# A nanobody against the cyanophage Pam3 baseplate plug protein gp18

The starting design is a 117-residue nanobody that meets its target, the gp18 domain-containing baseplate plug protein of cyanophage Pam3, with all three CDR loops and part of its framework. All structures and binding changes described here are computed, and none is measured.

Target sequence: MQTIPLQAIPNQRFSVEIAGVDWIFTLKVANQTMFCDIERDGEVLITGIRLVANTPIIPYCYLKQGINLVFLTENDALPWYEEFTKTQSLVYWSNEDGSSANKGGD

Starting nanobody, numbered sequentially rather than by an antibody scheme: QVQLQESGGGLVQAGGSLRLSCKASGILLSRRLTTWYRQAPGKERELVALIFSAGIRDTVDSVKGRFTISRDNVQNTVYLEMNNLKPEDTAVYYCNARREGTGRSYWGQGTQVTVSS

Backbone model:
Amino acid sequence: MQTIPLQAIPNQRFSVEIAGVDWIFTLKVANQTMFCDIERDGEVLITGIRLVANTPIIPYCYLKQGINLVFLTENDALPWYEEFTKTQSLVYWSNEDGSSANKGGD
Amino acid sequence: QVQLQESGGGLVQAGGSLRLSCKASGILLSRRLTTWYRQAPGKERELVALIFSAGIRDTVDSVKGRFTISRDNVQNTVYLEMNNLKPEDTAVYYCNARREGTGRSYWGQGTQVTVSS
């Protein structure tokens, strides 16, 4: 599993190269709740998914071919941008062969 | 002091079964993301299976349908049940428990699994 660095700001859009493919994440706040859009290789996978604690972000039907992600939080606290540099982290893993535990993470 | 101890490895013939255990002390696995990794000689350590604190679990495609990850909260132990073992499953198997939030993790010492043809 590897950690994606986040900023402690309410809205952010950034790209990460995962397994040779560009992923674009858009994190945003609406009505005191955080949401995410996810693009992979120029294609939109998910728009407007509500962030929840300690639960894989990408639904199983999209997982057969790729990467999933999770917000790890203490005590199942909801993901909130002020905690992204403190107690909360975004991590990813692959269910495909060749995933490595040693690539820049735990 | 936090400790993870793997056990249940050994030598088995192809098609056989093993059950690995990861017993924790000093932390509760019911409140952690617990992951099994394996490392074959000359290869990088790779993900095999994981189980979240809420019980959601996943396995890599090469072991899907053959390996099952589970947790016993009373014993504070995570298991990897391995069936229909193949020579390519030969590796040292490691347990990892990730503390919620900051990503701090703990590793076990590993247990050897050897599958002969």

The binder's Leu47, Leu50, Phe52 and Asp58 gather around Trp93, on a strand of the target. Leu33 in CDR1 rests against the target's Met1 and Leu72, while CDR3 reaches the target's Leu72, Ser89 and Asp106. Framework residues run alongside the target's C-terminal tail, from Asn95 onward. Each candidate makes one change to the incumbent, the best design so far.

## The flanks of CDR3

The R98G candidate is predicted to bind far more weakly than the starting design. The binder's Arg98 packs against the target's Leu72 and forms a salt bridge with its Asp106. Glycine offers neither a long aliphatic stem nor a charge, and the candidate has no reliable pose. Either loss could matter, as could the added loop flexibility. Arg98 stays.

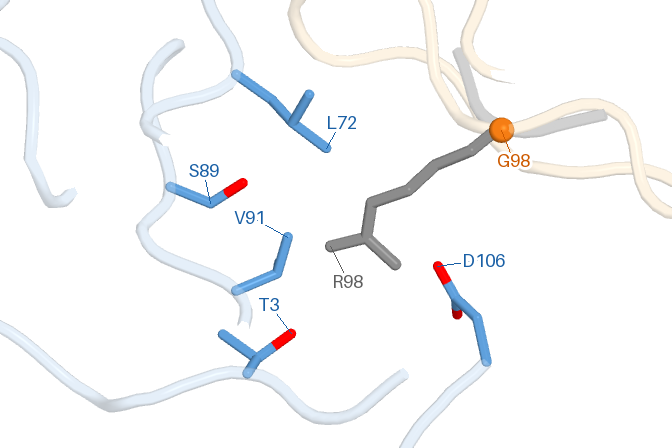
R98G laid onto the earlier design's pose, with the old side chain gray, the new residue orange and target residues, including Leu72 and Asp106, blue. Dashes in these pictures mark polar contacts in a single prediction; some don't hold up in repeat predictions, and the text doesn't count them.

Swap in R104K and the binder is expected to bind about as well as the incumbent. Arginine and lysine both merely graze the target's Asp106, so the exchange preserves a positive charge at a position that does little at the interface. It is not carried forward.

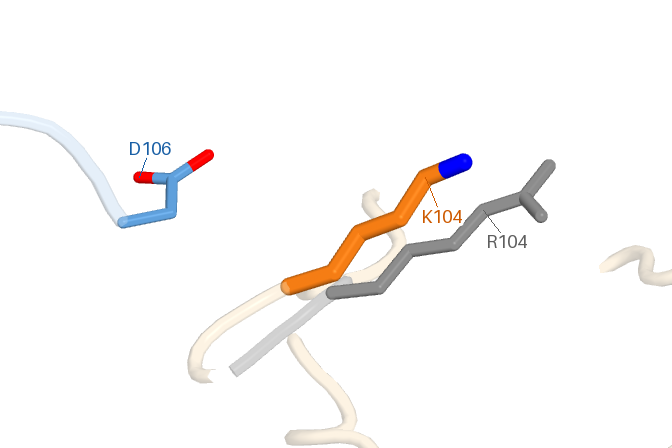
R104K beside the target's Asp106.

## The surface facing Trp93 and Met1

L50I weakens predicted binding. Leu50, in CDR2, packs against the target's Trp93, whereas the isoleucine candidate cannot be placed with confidence. The two side chains are alike in size and hydrophobicity, so the likely difficulty is shape: isoleucine branches closer to the backbone. The incumbent keeps leucine.

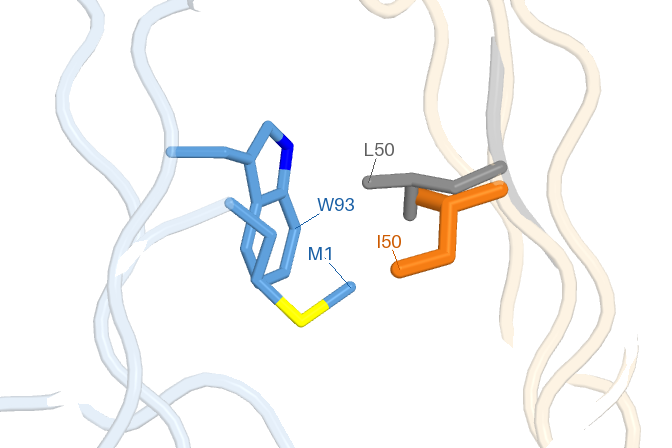
L50I with the target's Met1 and Trp93.

With T35Y, the computed direction is steeply downward. The binder's Thr35 has no consistent contact with the target, and the tyrosine candidate has no dependable pose. No lost contact explains this, although a large ring might crowd the interface or neighboring binder residues. Threonine remains.

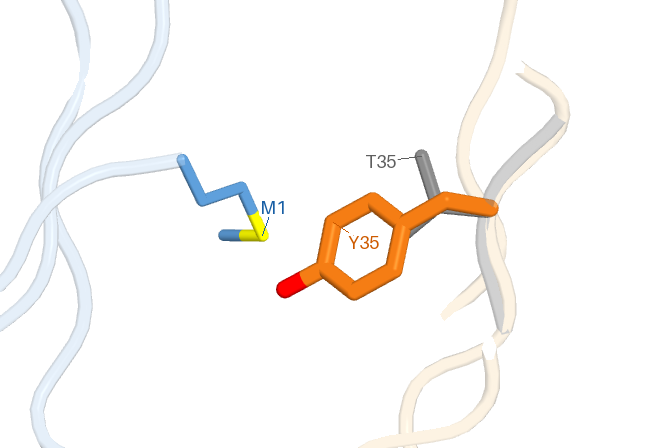
T35Y laid onto the earlier design's pose, near the target's Met1.

Against the incumbent, L50Y is predicted to bind much more weakly. Leucine's packing on the target's Trp93 gives way to an uncertain pose. Aromatic rings often pair well with tryptophan, but tyrosine may be too long or too polar for this space. The change is dropped.

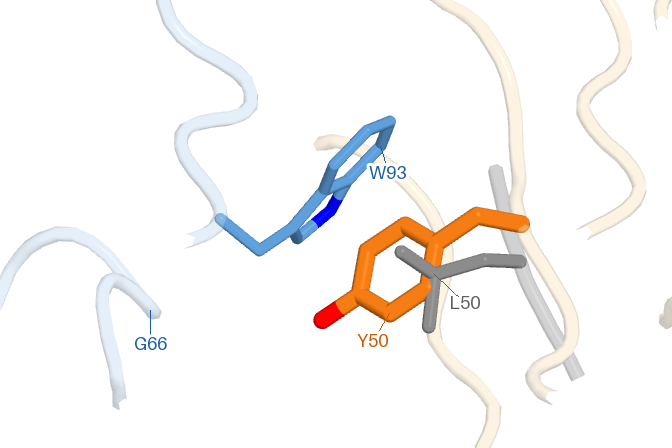
L50Y with the target's Gly66 and Trp93.

## CDR3 beside Thr73 and Glu74

Introduce E100F and the design becomes a stronger binder in the model. The binder's Glu100 sits near the target's Asp76, a pairing of like charges. Phenylalanine removes that charge and packs against the target's Thr73 and Glu74, whose side chains offer carbon surface despite their polar groups. Both effects plausibly help.

Elsewhere, the binder's Ser105 gains a hydrogen bond to the target's Asp106, and Gly101 loses a backbone bond to the target's Leu72. This candidate becomes the incumbent.

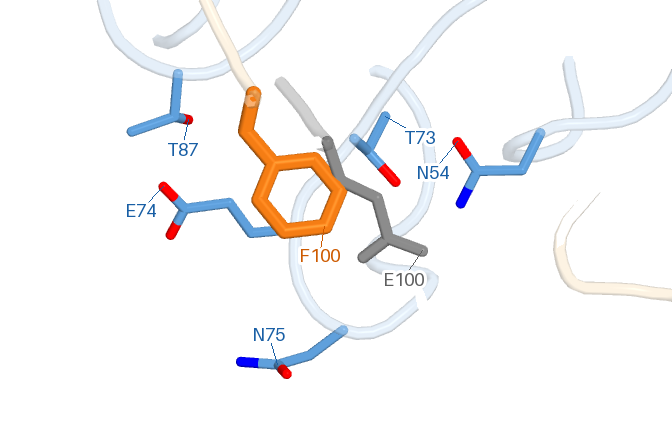
E100F with the target's Thr73, Glu74 and Asn75.

## CDR2 between Asn54 and Trp93

D58Y sharply reduces predicted binding. The binder's Asp58 hydrogen-bonds to the target's Trp93, and the tyrosine candidate settles into no trustworthy pose. Replacing a compact hydrogen-bond acceptor with a bulky ring probably disturbs the local fit. Aspartate is retained.

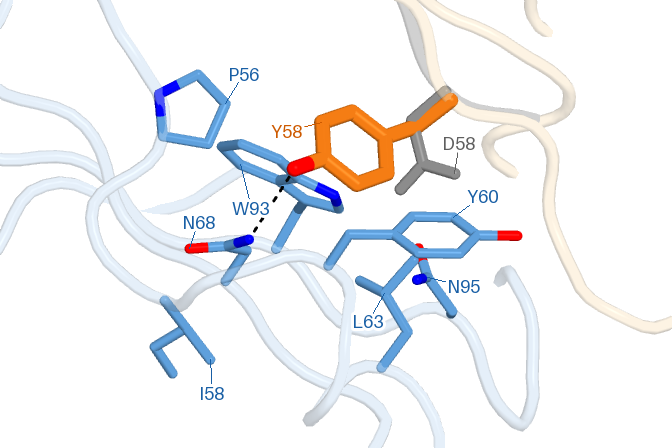
D58Y among the target's Pro56, Asn68, Trp93 and Asn95.

For F52I, predicted binding moves strongly upward. The binder's Phe52 packs on the target's Pro56, Val70 and Trp93, while isoleucine lies against Asn54 and Leu72 instead. On the binder, Ile56 shifts from the target's Pro56 to Asn54, Asp58 adds packing on Trp93, and the Thr59 backbone gains a hydrogen bond to Asn95. The hydrogen bonds from the binder's Arg31 to Asn75 and from its Ser105 to Asp106 disappear.

The smaller side chain seems to let CDR2 seat itself better, a reminder that a ring touching several hydrophobic residues need not be the best fit. The new incumbent carries E100F and F52I.

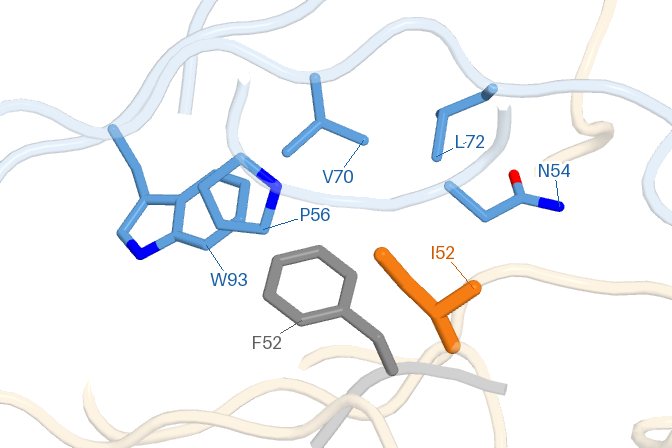
F52I with the target's Asn54, Pro56, Val70, Leu72 and Trp93.

The L50A candidate is modelled to bind far more weakly than this incumbent. Alanine probably cannot reach the target's Trp93 as leucine does, and the pose is again unresolved. Smaller, larger and differently branched replacements all fare worse, suggesting a close steric match for Leu50, which stays.

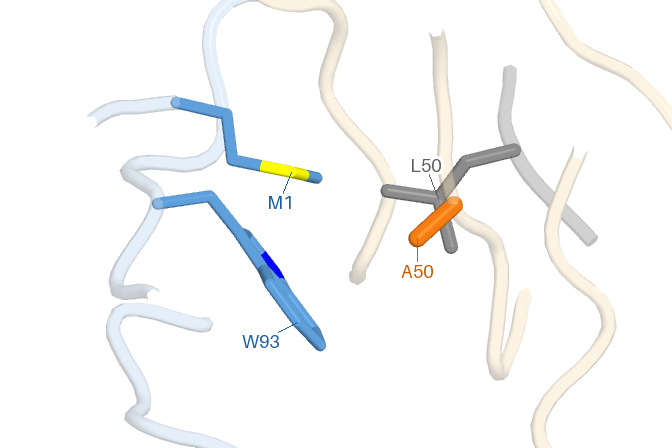
L50A with the target's Met1 and Trp93.

Put in I56F and the expected result is tighter binding. In the incumbent, Ile56 packs only on the target's Asn54. Phenylalanine spans the target's Thr55, Pro56 and Trp93, although the binder's Ser62 loses a backbone hydrogen bond to the target's Asp97. A flat nonpolar ring suits proline and tryptophan surfaces, which likely accounts for the gain. I56F joins the incumbent.

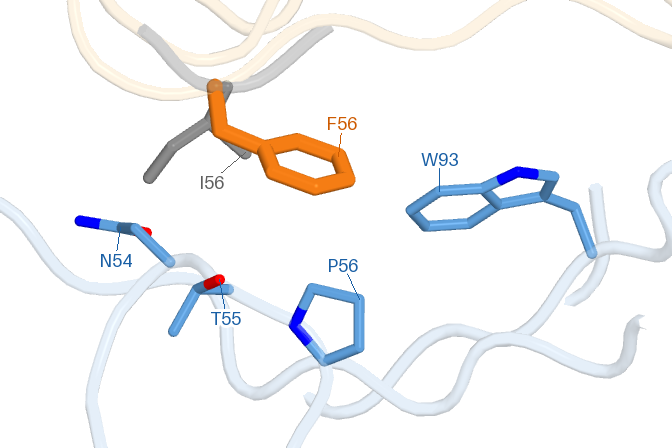
I56F with the target's Asn54, Thr55, Pro56 and Trp93.

F56E lowers computed binding. Glutamate keeps the contact with the target's Pro56 but gives up Thr55 and Trp93. The binder's Ile52 moves from the target's Asn54 and Leu72 to Thr55 and Pro56, and Arg98 loses a hydrogen bond it makes to the target's Ser89 in the incumbent. A flexible, charged side chain appears to cover this patch poorly, and Phe56 is kept.

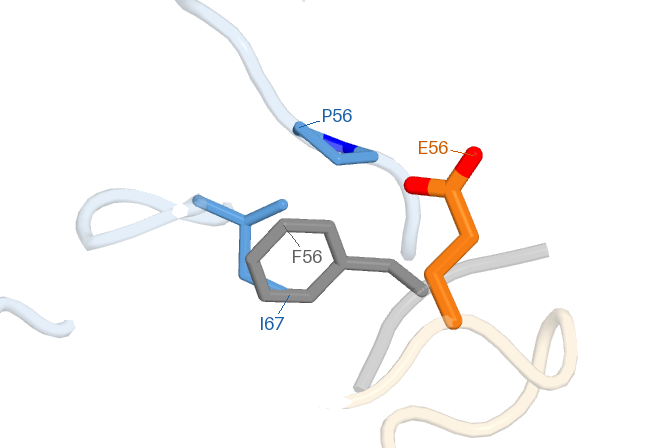
F56E, with the old binder laid onto the new pose, beside the target's Pro56 and Ile67.

## The edge of CDR1

With R31N, the prediction is essentially level. The binder's Arg31 has had no steady target contact since F52I, and asparagine makes none either. Its charge and length seem to matter little in this pose, and the incumbent is unchanged.

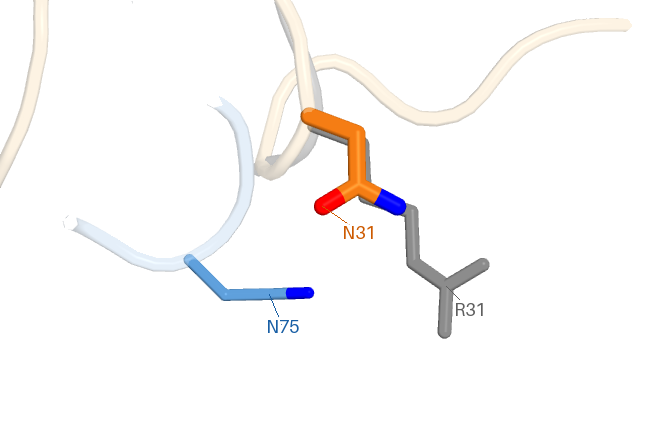
R31N near the target's Asn75.

## CDR3 across Leu72 and Ser89

Set beside the incumbent, F100K is predicted to bind far less tightly. By now the binder's Phe100 packs on the target's Leu72, Thr73 and Glu74, and its backbone hydrogen-bonds to the target's Ser89. Lysine retains only the Glu74 packing. The binder's Ile52 also loses the target's Leu72, and Phe56 loses Thr55.

A positive charge might seem suited to the target's nearby Glu74 and Asp76, but no salt bridge appears, and the ring's packing is probably worth more. Phenylalanine stays.

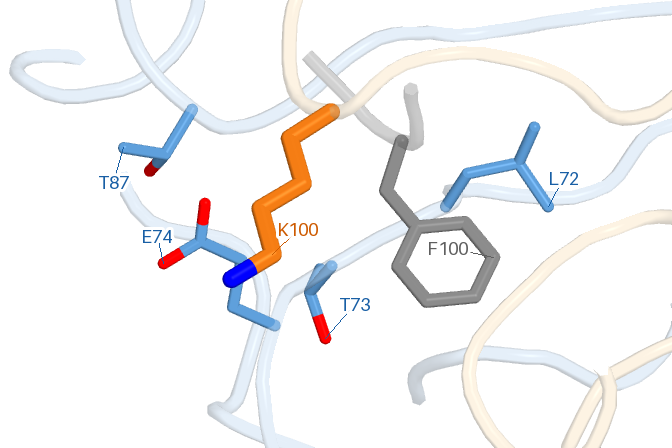
F100K with the target's Leu72, Thr73, Glu74 and Thr87.

Exchange in T102G and the binder is expected to perform much like the incumbent. The binder's Thr102 packs on the target's Thr85 and hydrogen-bonds to the backbone of Thr85 and Lys86, whereas glycine only brushes Ser89. Backbone bonds from the binder's Arg45, Leu47 and Gly101 also vanish. The contacts do not explain why so much loss costs so little, though bonds to mobile target loops may contribute only modestly. Thr102 is retained.

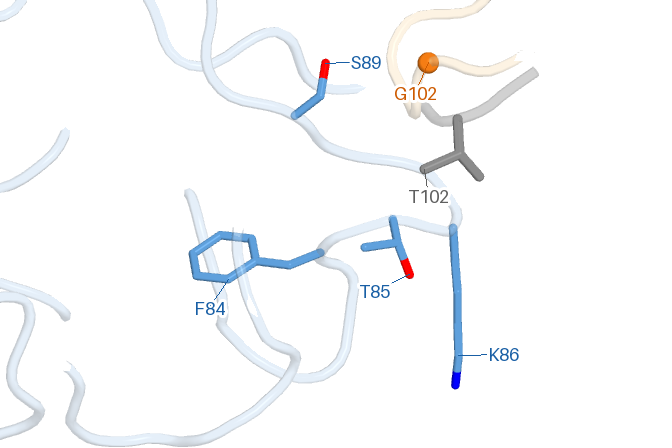
T102G with the target's Thr85, Lys86 and Ser89.

G101T leaves predicted binding about where it is. The binder's Gly101 makes a backbone hydrogen bond with the target's Thr87, and threonine instead packs on Lys86 and Thr87. The binder's Tyr37 and Arg45 also trade the target's Ala101 for Gly104, suggesting that the tail can lie in more than one way. One set of contacts replaces another, and the change is not adopted.

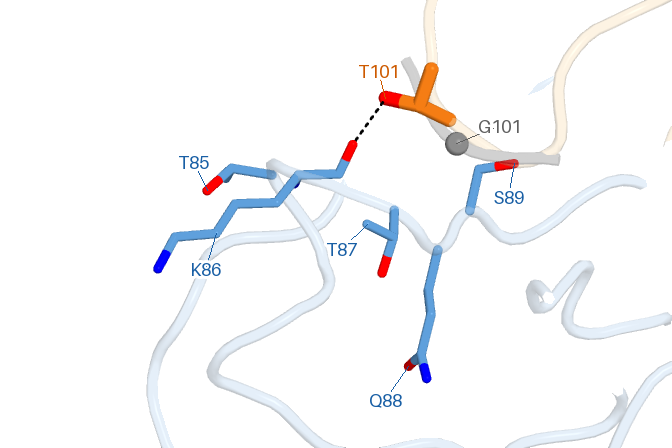
G101T with the target's Lys86, Thr87 and Ser89.

## The Pro56 and Leu72 patches

For F56N, the modelled trend is downward. Asparagine touches the target's Pro56 and Ile67 but lacks the ring's contacts with Thr55 and Trp93. As with glutamate, the binder's Ile52 leaves the target's Asn54 and Leu72, and Arg98 loses its bond to Ser89. Since a neutral amide also falls short, charge alone is unlikely to explain the glutamate result. Phe56 remains.

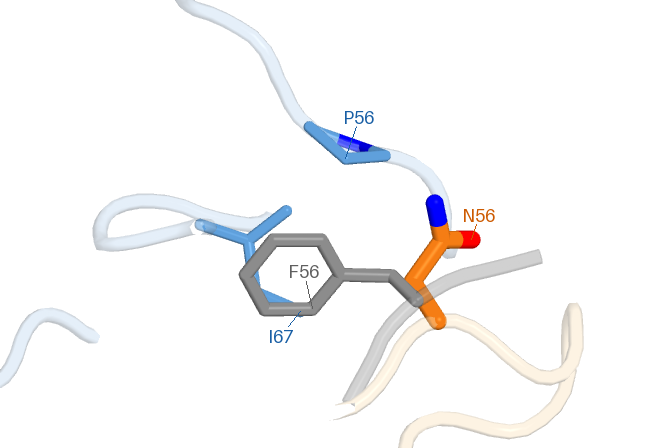
F56N, with the old binder laid onto the new pose, beside the target's Pro56 and Ile67.

The F100R candidate is computed to bind much more weakly than the incumbent. Arginine packs on the target's Leu72 and Thr73 and hydrogen-bonds to the Thr73 backbone, but this position loses its Glu74 packing and its bonds to Ser89. The neighboring Gly101 bonds to the target's Ser89 instead of Thr87. The long, charged side chain appears to hold the loop differently from the ring, and it is not kept.

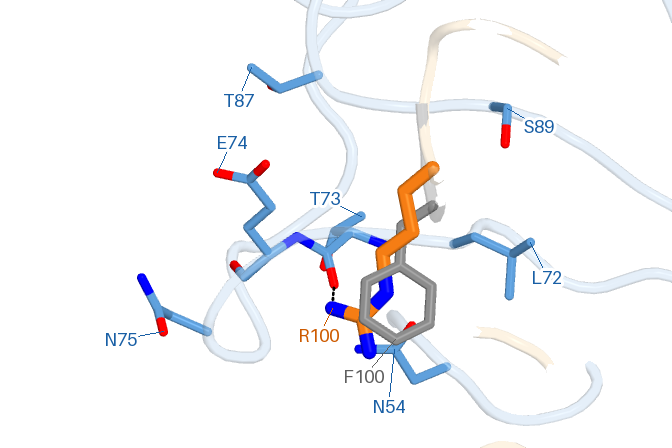
F100R with the target's Leu72, Thr73, Glu74 and Ser89.

Substitute F100Q and the outcome is a far weaker predicted binder. Glutamine packs on the target's Thr73 and Glu74 but misses Leu72 and Ser89, while the binder's Arg45 and Leu47 lose backbone bonds to the target's tail. With acidic, basic and neutral polar residues all trailing phenylalanine, the benefit at position 100 probably goes beyond relief of charge repulsion. The incumbent stands.

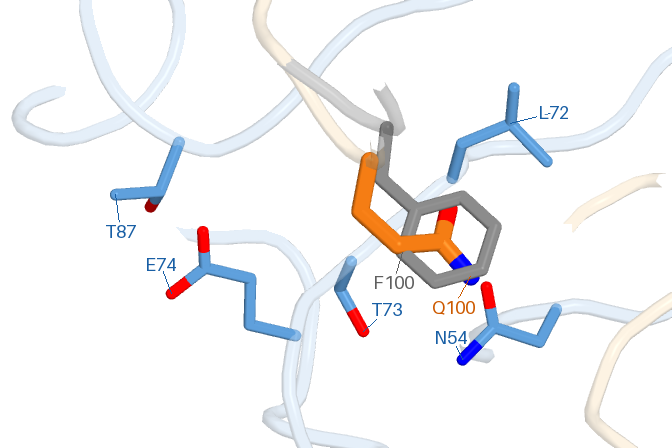
F100Q with the target's Leu72, Thr73 and Glu74.

F56Y weakens binding in the model. Tyrosine still packs on the target's Pro56 and Trp93 but no longer on Thr55. Its hydroxyl gains no hydrogen bond to the target and may displace the ring or be costly to bury. Aromatic character alone seems insufficient, and phenylalanine is retained.

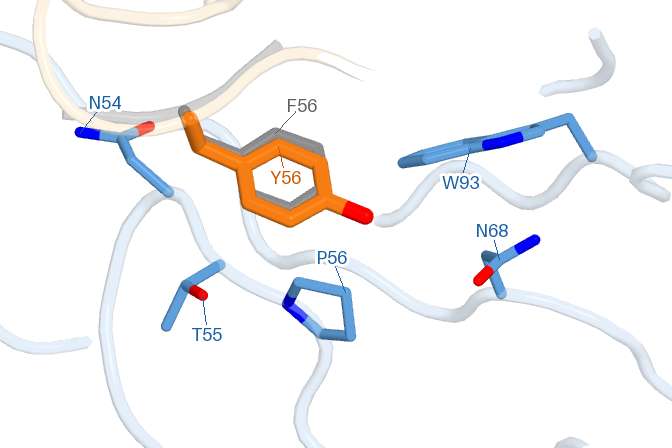
F56Y with the target's Thr55, Pro56, Asn68 and Trp93.

## What the target asks of a binder

The best design carries F52I, I56F and E100F. It has a confidently modelled interface and is predicted to bind far more strongly than the starting design.

Final nanobody: QVQLQESGGGLVQAGGSLRLSCKASGILLSRRLTTWYRQAPGKERELVALIISAGFRDTVDSVKGRFTISRDNVQNTVYLEMNNLKPEDTAVYYCNARRFGTGRSYWGQGTQVTVSS

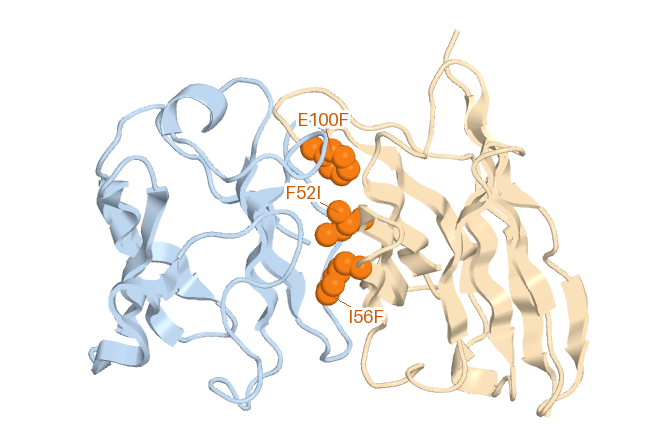
The final complex, with the target pale blue, the binder pale orange and the side chains that differ from the start as orange spheres.

The predictions favor closely fitted nonpolar side chains around the target's Trp93 and Leu72. In CDR2, that means leucine at 50 against Trp93, isoleucine at 52 against Asn54 and Leu72, and phenylalanine at 56 across Thr55, Pro56 and Trp93. In CDR3, they favor phenylalanine at 100, covering the target's Leu72 to Glu74 while its backbone bonds to Ser89.

Two polar binder residues also appear worth keeping, though each is tested against only one replacement. In the final design, Asp58 hydrogen-bonds to the target's Trp93 and Asn95, and Arg98 to its Thr3 and Ser89. Binder positions 31, 101, 102 and 104 tolerate the changes tried without a predicted gain.

The predictions argue against polar or charged side chains at binder positions 56 and 100, tyrosine at 35 or 58, glycine at 98, and altering the size or branching of Leu50. Even among nonpolar residues, they favor matching shape to site: isoleucine over phenylalanine at 52, and the reverse at 56.